Reading the interface between a minibinder and a short-chain dehydrogenase/reductase

The surface covered on this bacterial short-chain dehydrogenase/reductase is an exposed beta strand, the helices on either side of it, and a few neighboring loops. The binder is a 65-residue miniprotein. Every structure and every outcome described here comes from computation, not from measurement.

Target sequence: MVSIVGSPNVAYVGSKFASRGMTKHVAVQYGPDNIRVNSVHPGYIKTPMMAAASGADGGGIVPSIPLRRMAEPEEVSKLVLFLASDDSSYISGMEHVIDAGLTAQ

Starting binder sequence: HMSVEEIMDELRRLLSNITVKLTPKGRVIPVIEDYSEGYTITIFNVPAKKLAIVLNILRDIKRAQ

Computed backbone of the complex, before any changes:
Amino acid sequence: MVSIVGSPNVAYVGSKFASRGMTKHVAVQYGPDNIRVNSVHPGYIKTPMMAAASGADGGGIVPSIPLRRMAEPEEVSKLVLFLASDDSSYISGMEHVIDAGLTAQ
Amino acid sequence: HMSVEEIMDELRRLLSNITVKLTPKGRVIPVIEDYSEGYTITIFNVPAKKLAIVLNILRDIKRAQ
């Protein structure tokens, strides 16, 4: 059992929609209606408050990230825009983790 | 500790250019769900004729909680 409190992976362990498989179920059930459903699970995002409070190493989190940095918000929004566009027309029913390799460890 | 509301506000700002526009094939509806220590962005790509289905999907999600 993976701990869900205080973990760097809380973002997608705590997702009620994704943890209940609703992305997959809804995408399959409503695929005939040409409805696509995808979810995005970010890692650590560099926000103005995080940058001001945490310093260069993100309060100790950055060494644990394989790419050794937090995401800029735009890096996550580019994935969202791609999934929202027709360029992703054959992508449906998946959870898309964008966390610089954090959860691959 | 980064605030989930602050992350969500930033993502809502970036997503606002998406949610108010119809694509040639329909509408994109982003749903951001707040969790105790994280969040998820769920993206529905919905043909314009099927928008009522999204309301049912969202109602089913709330009922499952």

In the starting model, the binder's third strand runs antiparallel to the target's strand, with backbone hydrogen bonds from binder I41, I43 and N45 to target V40, N38 and R36, respectively. The binder's second helix lies across target M22, V26, Y30, D33 and I35. Each variant makes one change to the template, meaning the best design so far, and is compared with it. Changed positions always belong to the binder.

What happens with T to D at position 19? This threonine, in the first strand, has no lasting contact with the target.

Prediction: The change is computed to be unfavorable, and the variant cannot be placed on the target with confidence. Contacts do not explain this. Aspartate suits strands less well than threonine, so the binder's own fold may suffer.

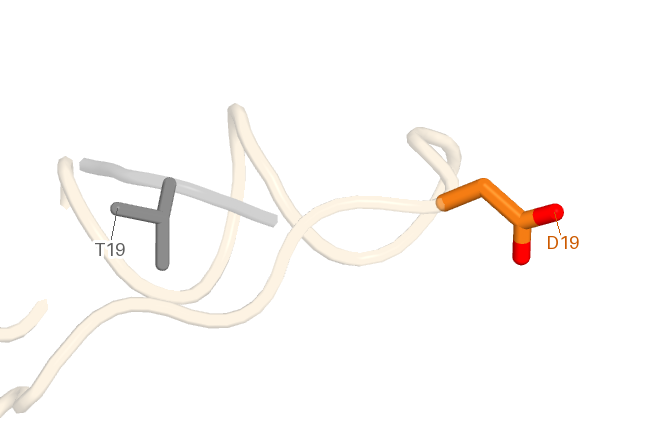
T to D at position 19 in superimposed designs, with the old side chain gray, the new one orange, and no target residue (blue in these close-ups) near enough to draw. Here and below, any dashes link polar atoms that lie close in one sampled model; the text counts only contacts that most of the models share.

How does K to T at position 50 fare? K50, in the second helix, lies against target D33 and forms a salt bridge with it.

Prediction: Binding is predicted to diminish, and no reliable binding mode emerges. Threonine is short and uncharged, so the loss of the charge pair is a likely cause.

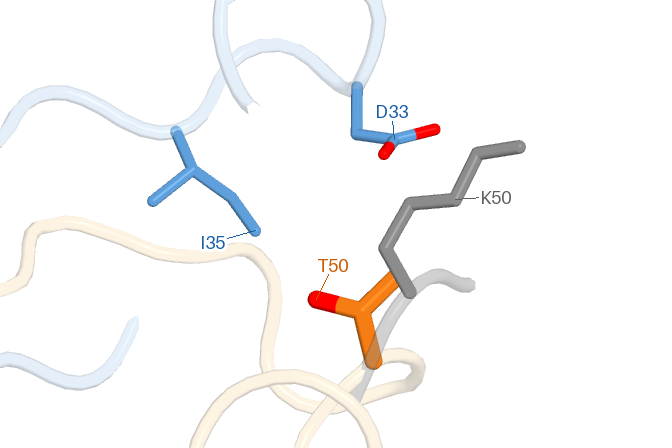
K to T at position 50, beside target D33 and I35.

What is the effect of T to Q at position 42? T42, in the third strand, only grazes target V37, N38 and S39.

Prediction: The change is predicted to be deleterious, leaving the binder's placement uncertain. A compact, beta-branched residue may support the paired strand better than a long, flexible glutamine.

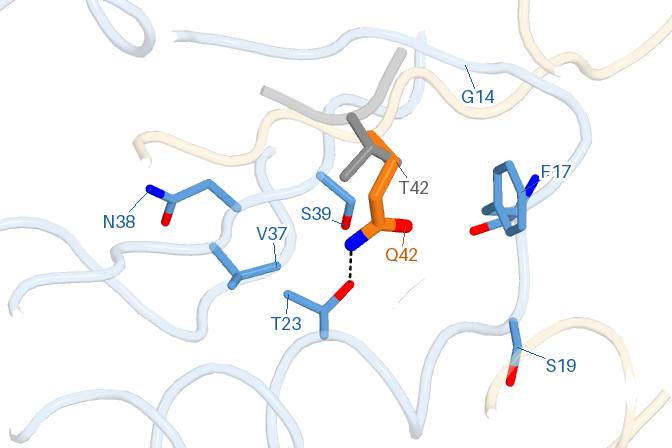
T to Q at position 42, with target residues including V37, N38 and S39.

What follows from F to E at position 44? The ring of F44, in the third strand, rests on target V37.

Prediction: This is computed to be unfavorable, with no trustworthy model of the complex. A carboxylate is probably a poor substitute for an aromatic ring against a nonpolar valine.

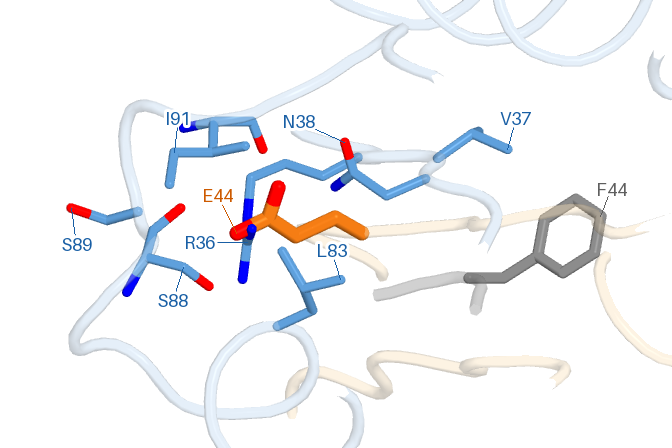
F to E at position 44 in superimposed designs, near target R36, V37 and N38.

What about N to G at position 45? Besides its backbone pairing, N45 leans on target R36 and hydrogen-bonds to the backbone of target A84.

Prediction: The change is predicted to be neutral, and the template stays. Glycine keeps only the backbone bond to target R36. The binder repositions, bringing its I32 against target F17 and its E33 into a hydrogen bond with target S3, which may offset the losses.

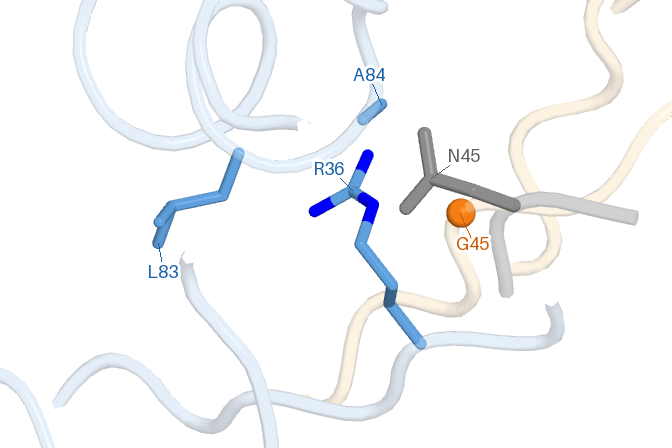
N to G at position 45, with target R36, L83 and A84.

How does the model respond to I to S at position 57? I57, in the second helix, sits against target V26 and Y30.

Prediction: Serine is predicted to diminish binding, and the complex is no longer modelled confidently. A small polar side chain would presumably leave this hydrophobic patch poorly covered.

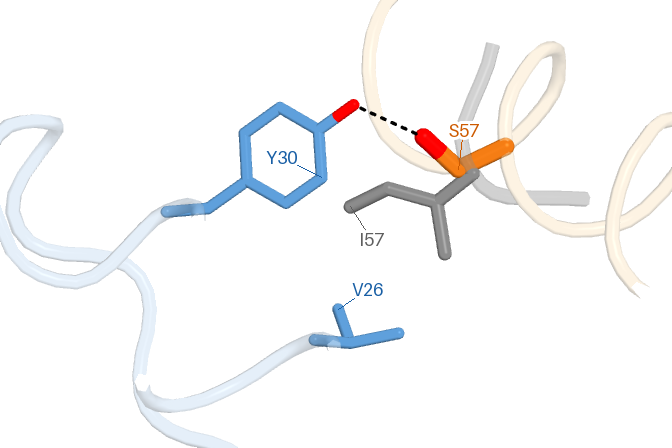
I to S at position 57, facing target V26 and Y30.

What does F to Y at position 44 do? It adds a hydroxyl to the ring that meets target V37.

Prediction: The variant is computed to be unfavorable and finds no dependable position on the target. The hydroxyl may lack room or a hydrogen-bond partner, so an aromatic ring alone seems insufficient.

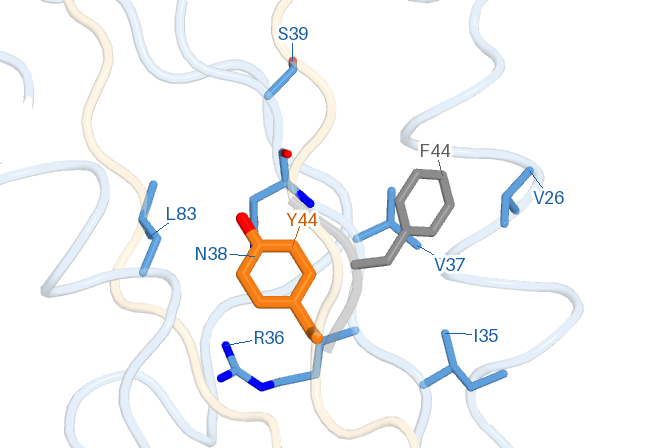
F to Y at position 44 in superimposed designs, with target residues including V26, I35 and V37.

And F to V at position 44? Here the ring on target V37 gives way to a smaller, branched hydrocarbon.

Prediction: This change is predicted to be deleterious, again without a convincing placement. Taken together, the three substitutions suggest that the site needs a side chain both large and wholly nonpolar.

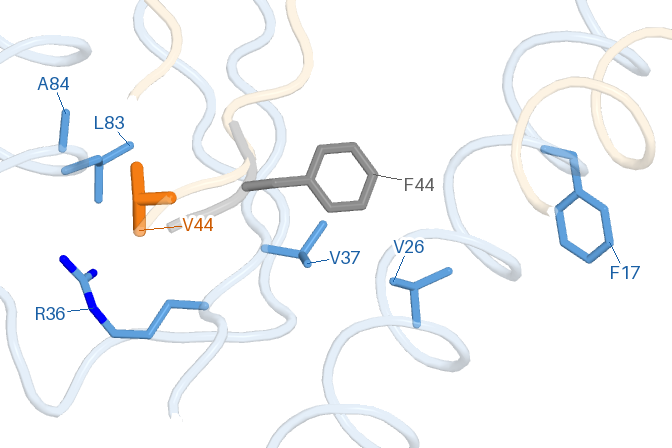
F to V at position 44, with target residues including F17, V26 and V37.

What comes of T to V at position 40? T40, in the third strand, contacts target H41.

Prediction: The change is predicted to be beneficial, and this variant becomes the template. Valine keeps target H41 and also reaches target A18. As the binder settles differently, its F44 meets target F17 and its K50 meets target I35. Replacing a hydroxyl with a methyl preserves the strand-friendly shape and probably suits the nonpolar alanine better.

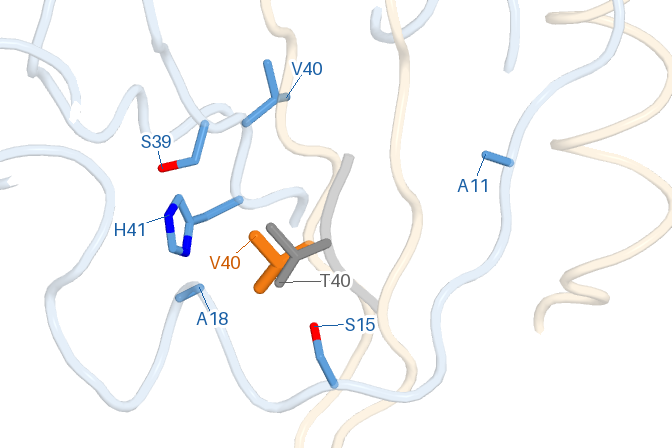
T to V at position 40, with target residues including A18 and H41.

What is the result of K to E at position 21? K21, in the first strand, makes no persistent contact with the target.

Prediction: The charge reversal is predicted to boost binding greatly, and the template now carries both binder V40 and E21. The binder adjusts its position, yet E21 stays clear of the target too. Direct contacts do not explain the gain, which might come from charge balance within the binder or from longer-range electrostatics.

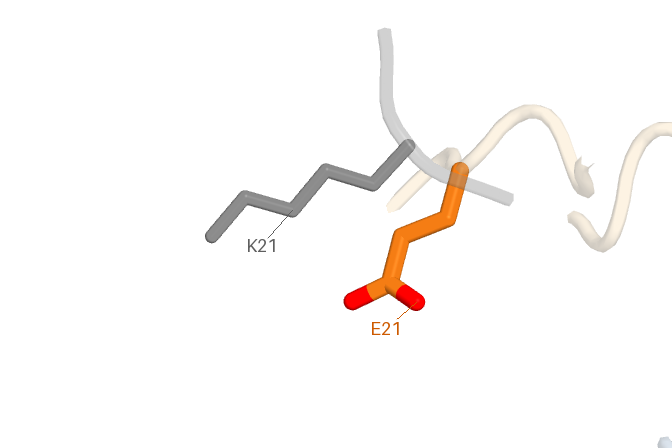
K to E at position 21 in superimposed designs, with no target residue near enough to draw.

How does I to L at position 32 turn out? In the template, this second-strand residue does not consistently touch the target.

Prediction: It is computed to be strongly unfavorable. Leucine just brushes target F17, which hardly accounts for the loss. Beta branching may help hold the binder's sheet in shape.

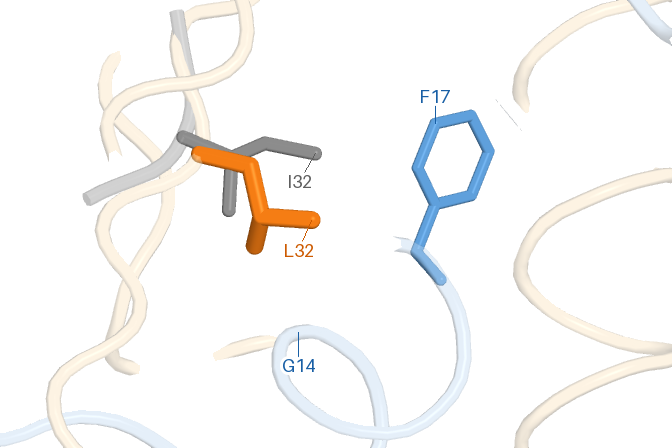
I to L at position 32, near target G14 and F17.

What happens with I to M at position 53? I53, in the second helix, nestles among target Y30, D33 and I35.

Prediction: Methionine is predicted to diminish binding sharply. It retains target Y30 and D33 but loses I35. The binder moves, its R27 loses a hydrogen bond to the backbone of target N34, and its V28 replaces its I29 against target A84. A branched side chain probably fills this spot better than a linear one.

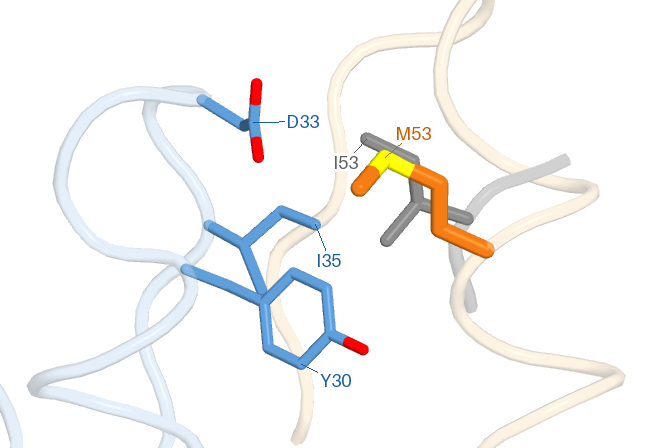
I to M at position 53, among target Y30, D33 and I35.

What is the effect of N to S at position 45? In this template, N45 still pairs with and leans on target R36, and bonds to the backbone of target A84.

Prediction: The change is predicted to be highly deleterious. Serine nevertheless keeps those interactions and adds a hydrogen bond to target R36, while binder I43 gains contact with target V40. The contacts offer no explanation. Glycine is neutral on the starting template, so smaller size alone is not a satisfying answer either.

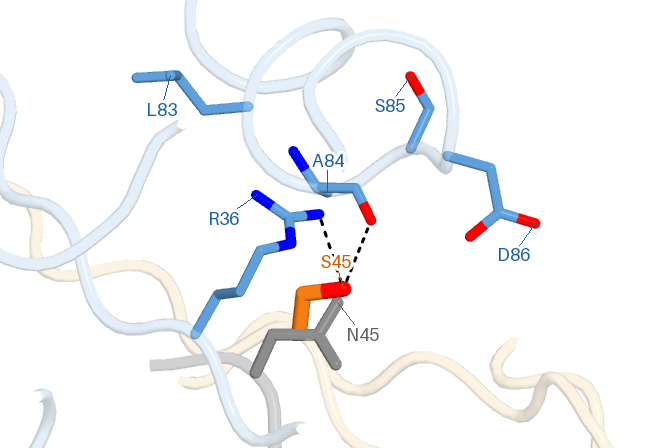
N to S at position 45, with target residues including R36 and A84.

How does K to D at position 49 fare? K49 lies in the second helix without a regular target partner.

Prediction: The computed effect is very unfavorable. Aspartate has no partner either, but the binder is displaced. Its E33 engages target A18 and its V28 takes over target A84 from its I29, while its R27 loses the bond to target N34. The cause is unclear, although the new negative charge might disturb the neighboring salt bridge from binder K50 to target D33.

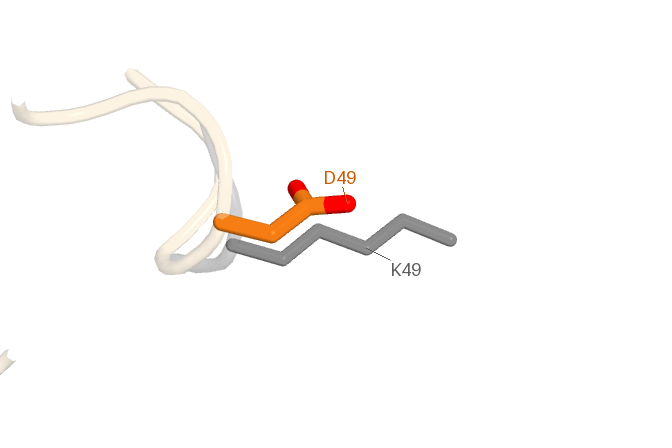
K to D at position 49, with no target residue near enough to draw.

What follows from L to E at position 15? L15, in a loop, rests against target V13.

Prediction: The variant is predicted to be neutral and is not carried forward. Glutamate gives up the contact, which suggests that this hydrophobic touch contributes little.

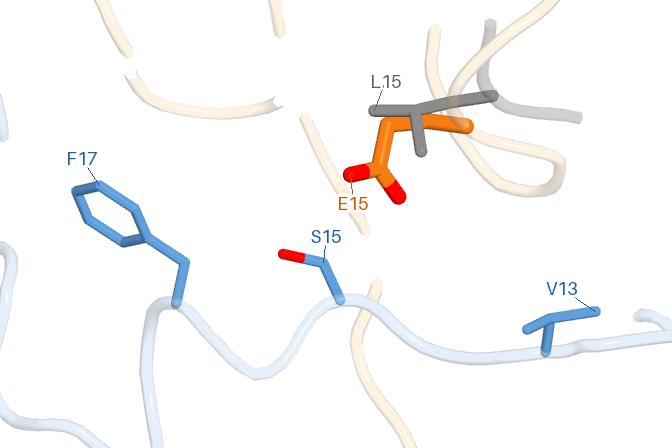
L to E at position 15, near target V13, S15 and F17.

What does D to A at position 34 do? Binder D34, in the second strand, sits against target G14 and hydrogen-bonds to the backbone of target S15.

Prediction: Predicted binding is greatly diminished. Alanine only skims target V2 and Y12. In the altered arrangement, binder R27, I29 and Y39 lose their respective contacts with target N34, A84 and I45. The missing hydrogen bond may have helped fix the binder's orientation.

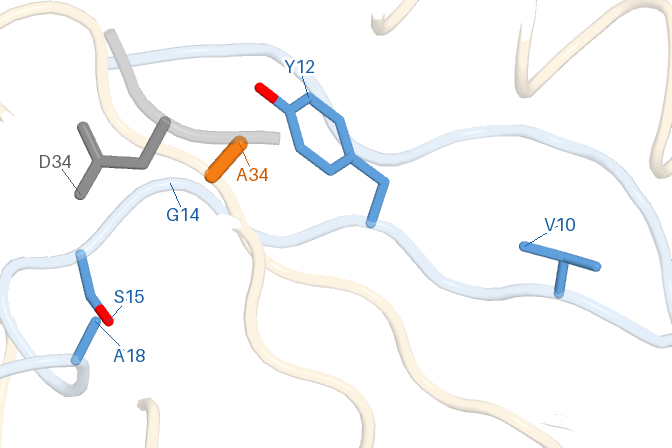
D to A at position 34, with target residues including Y12, G14 and S15.

What about V to I at position 46? V46, in the third strand, lies against target I35.

Prediction: The change is computed to be strongly unfavorable. Isoleucine touches the same residue, so the contacts reveal no cause. The extra carbon may crowd a tight fit.

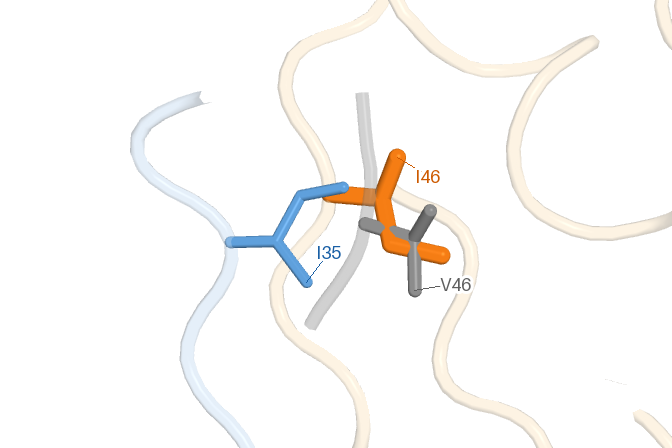
V to I at position 46, beside target I35.

How does the model respond to D to N at position 34? An amide of similar size replaces the carboxylate of the residue that engages target G14 and S15.

Prediction: This is predicted to be severely deleterious. Asparagine holds no lasting contact, and the binder slips. Its R27 loses target N34, its I61 loses target M22, and its V28 replaces its I29 at target A84. Since both alanine and asparagine fare badly, the carboxylate itself probably matters, perhaps as a strong hydrogen-bond acceptor.

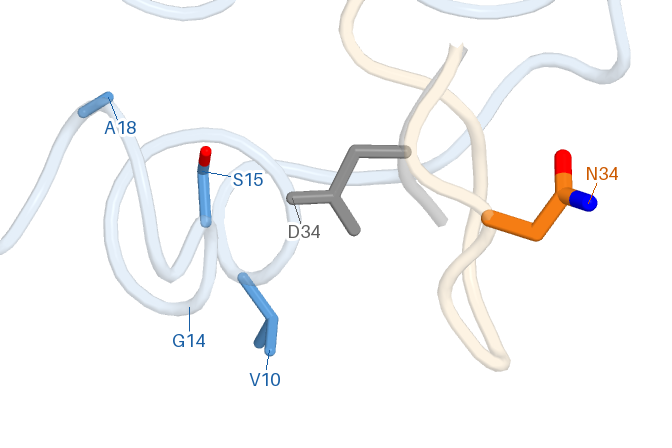
D to N at position 34, with target residues including G14 and S15.

What comes of I to V at position 43? I43, in the third strand, pairs with the backbone of target N38 and presses against target V80, L83 and A84.

Prediction: The change is predicted to diminish binding markedly. Valine keeps all these partners, but the binder reorients and its I61 loses target M22. One carbon less may underfill the patch and tilt the binder.

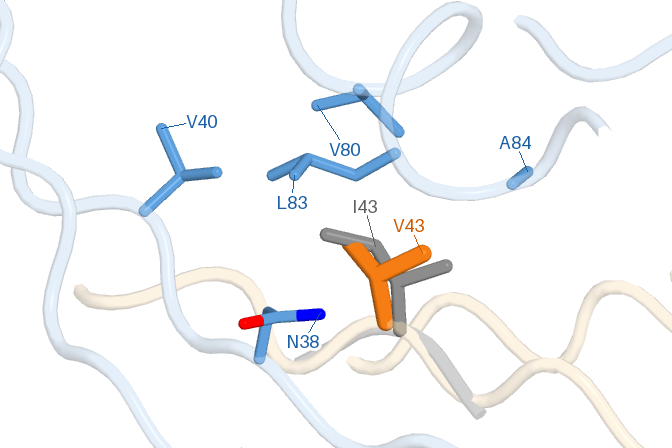
I to V at position 43, with target N38, V40, V80, L83 and A84.

The best design overall combines T to V at position 40 with K to E at position 21. It is computed to be far more favorable than the start, and its interface is modelled with confidence.

Final binder sequence: HMSVEEIMDELRRLLSNITVELTPKGRVIPVIEDYSEGYVITIFNVPAKKLAIVLNILRDIKRAQ

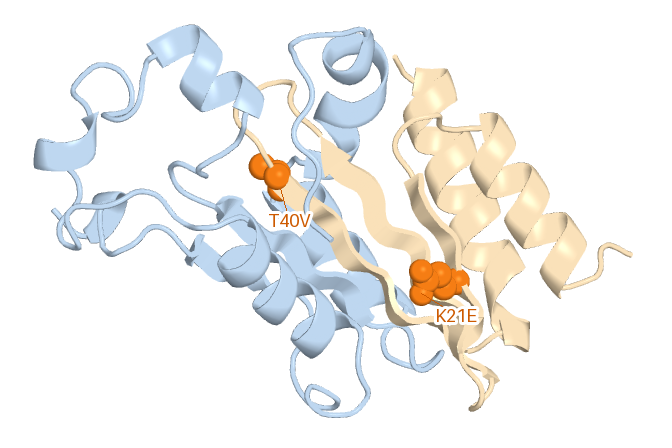
The final complex, with the target pale blue, the binder pale orange, and side chains that differ from the start as orange spheres.

For this target, the predictions favor a binder strand that pairs with target R36, N38 and V40 and carries closely fitted side chains. On the binder, that means valine at 40 toward target A18 and H41, threonine at 42, isoleucine at 43 against target V80, L83 and A84, phenylalanine at 44 on target V37, and valine at 46 on target I35. Alongside, they favor branched hydrophobic residues at binder 53 and 57 over the patch around target Y30. Two charged binder residues appear to anchor the interface: lysine at 50 for target D33 and aspartate at 34 for the backbone of target S15.

Away from direct contact, the predictions favor binder E21 and keeping T19, I32 and K49. Binder position 15 tolerates glutamate, while asparagine remains the cautious choice at 45. The models argue against removing either charged anchor, putting polar groups at binder 44 or 57, and assuming that a similar side chain is harmless, since a single carbon at 43 or 46 carries a large predicted cost.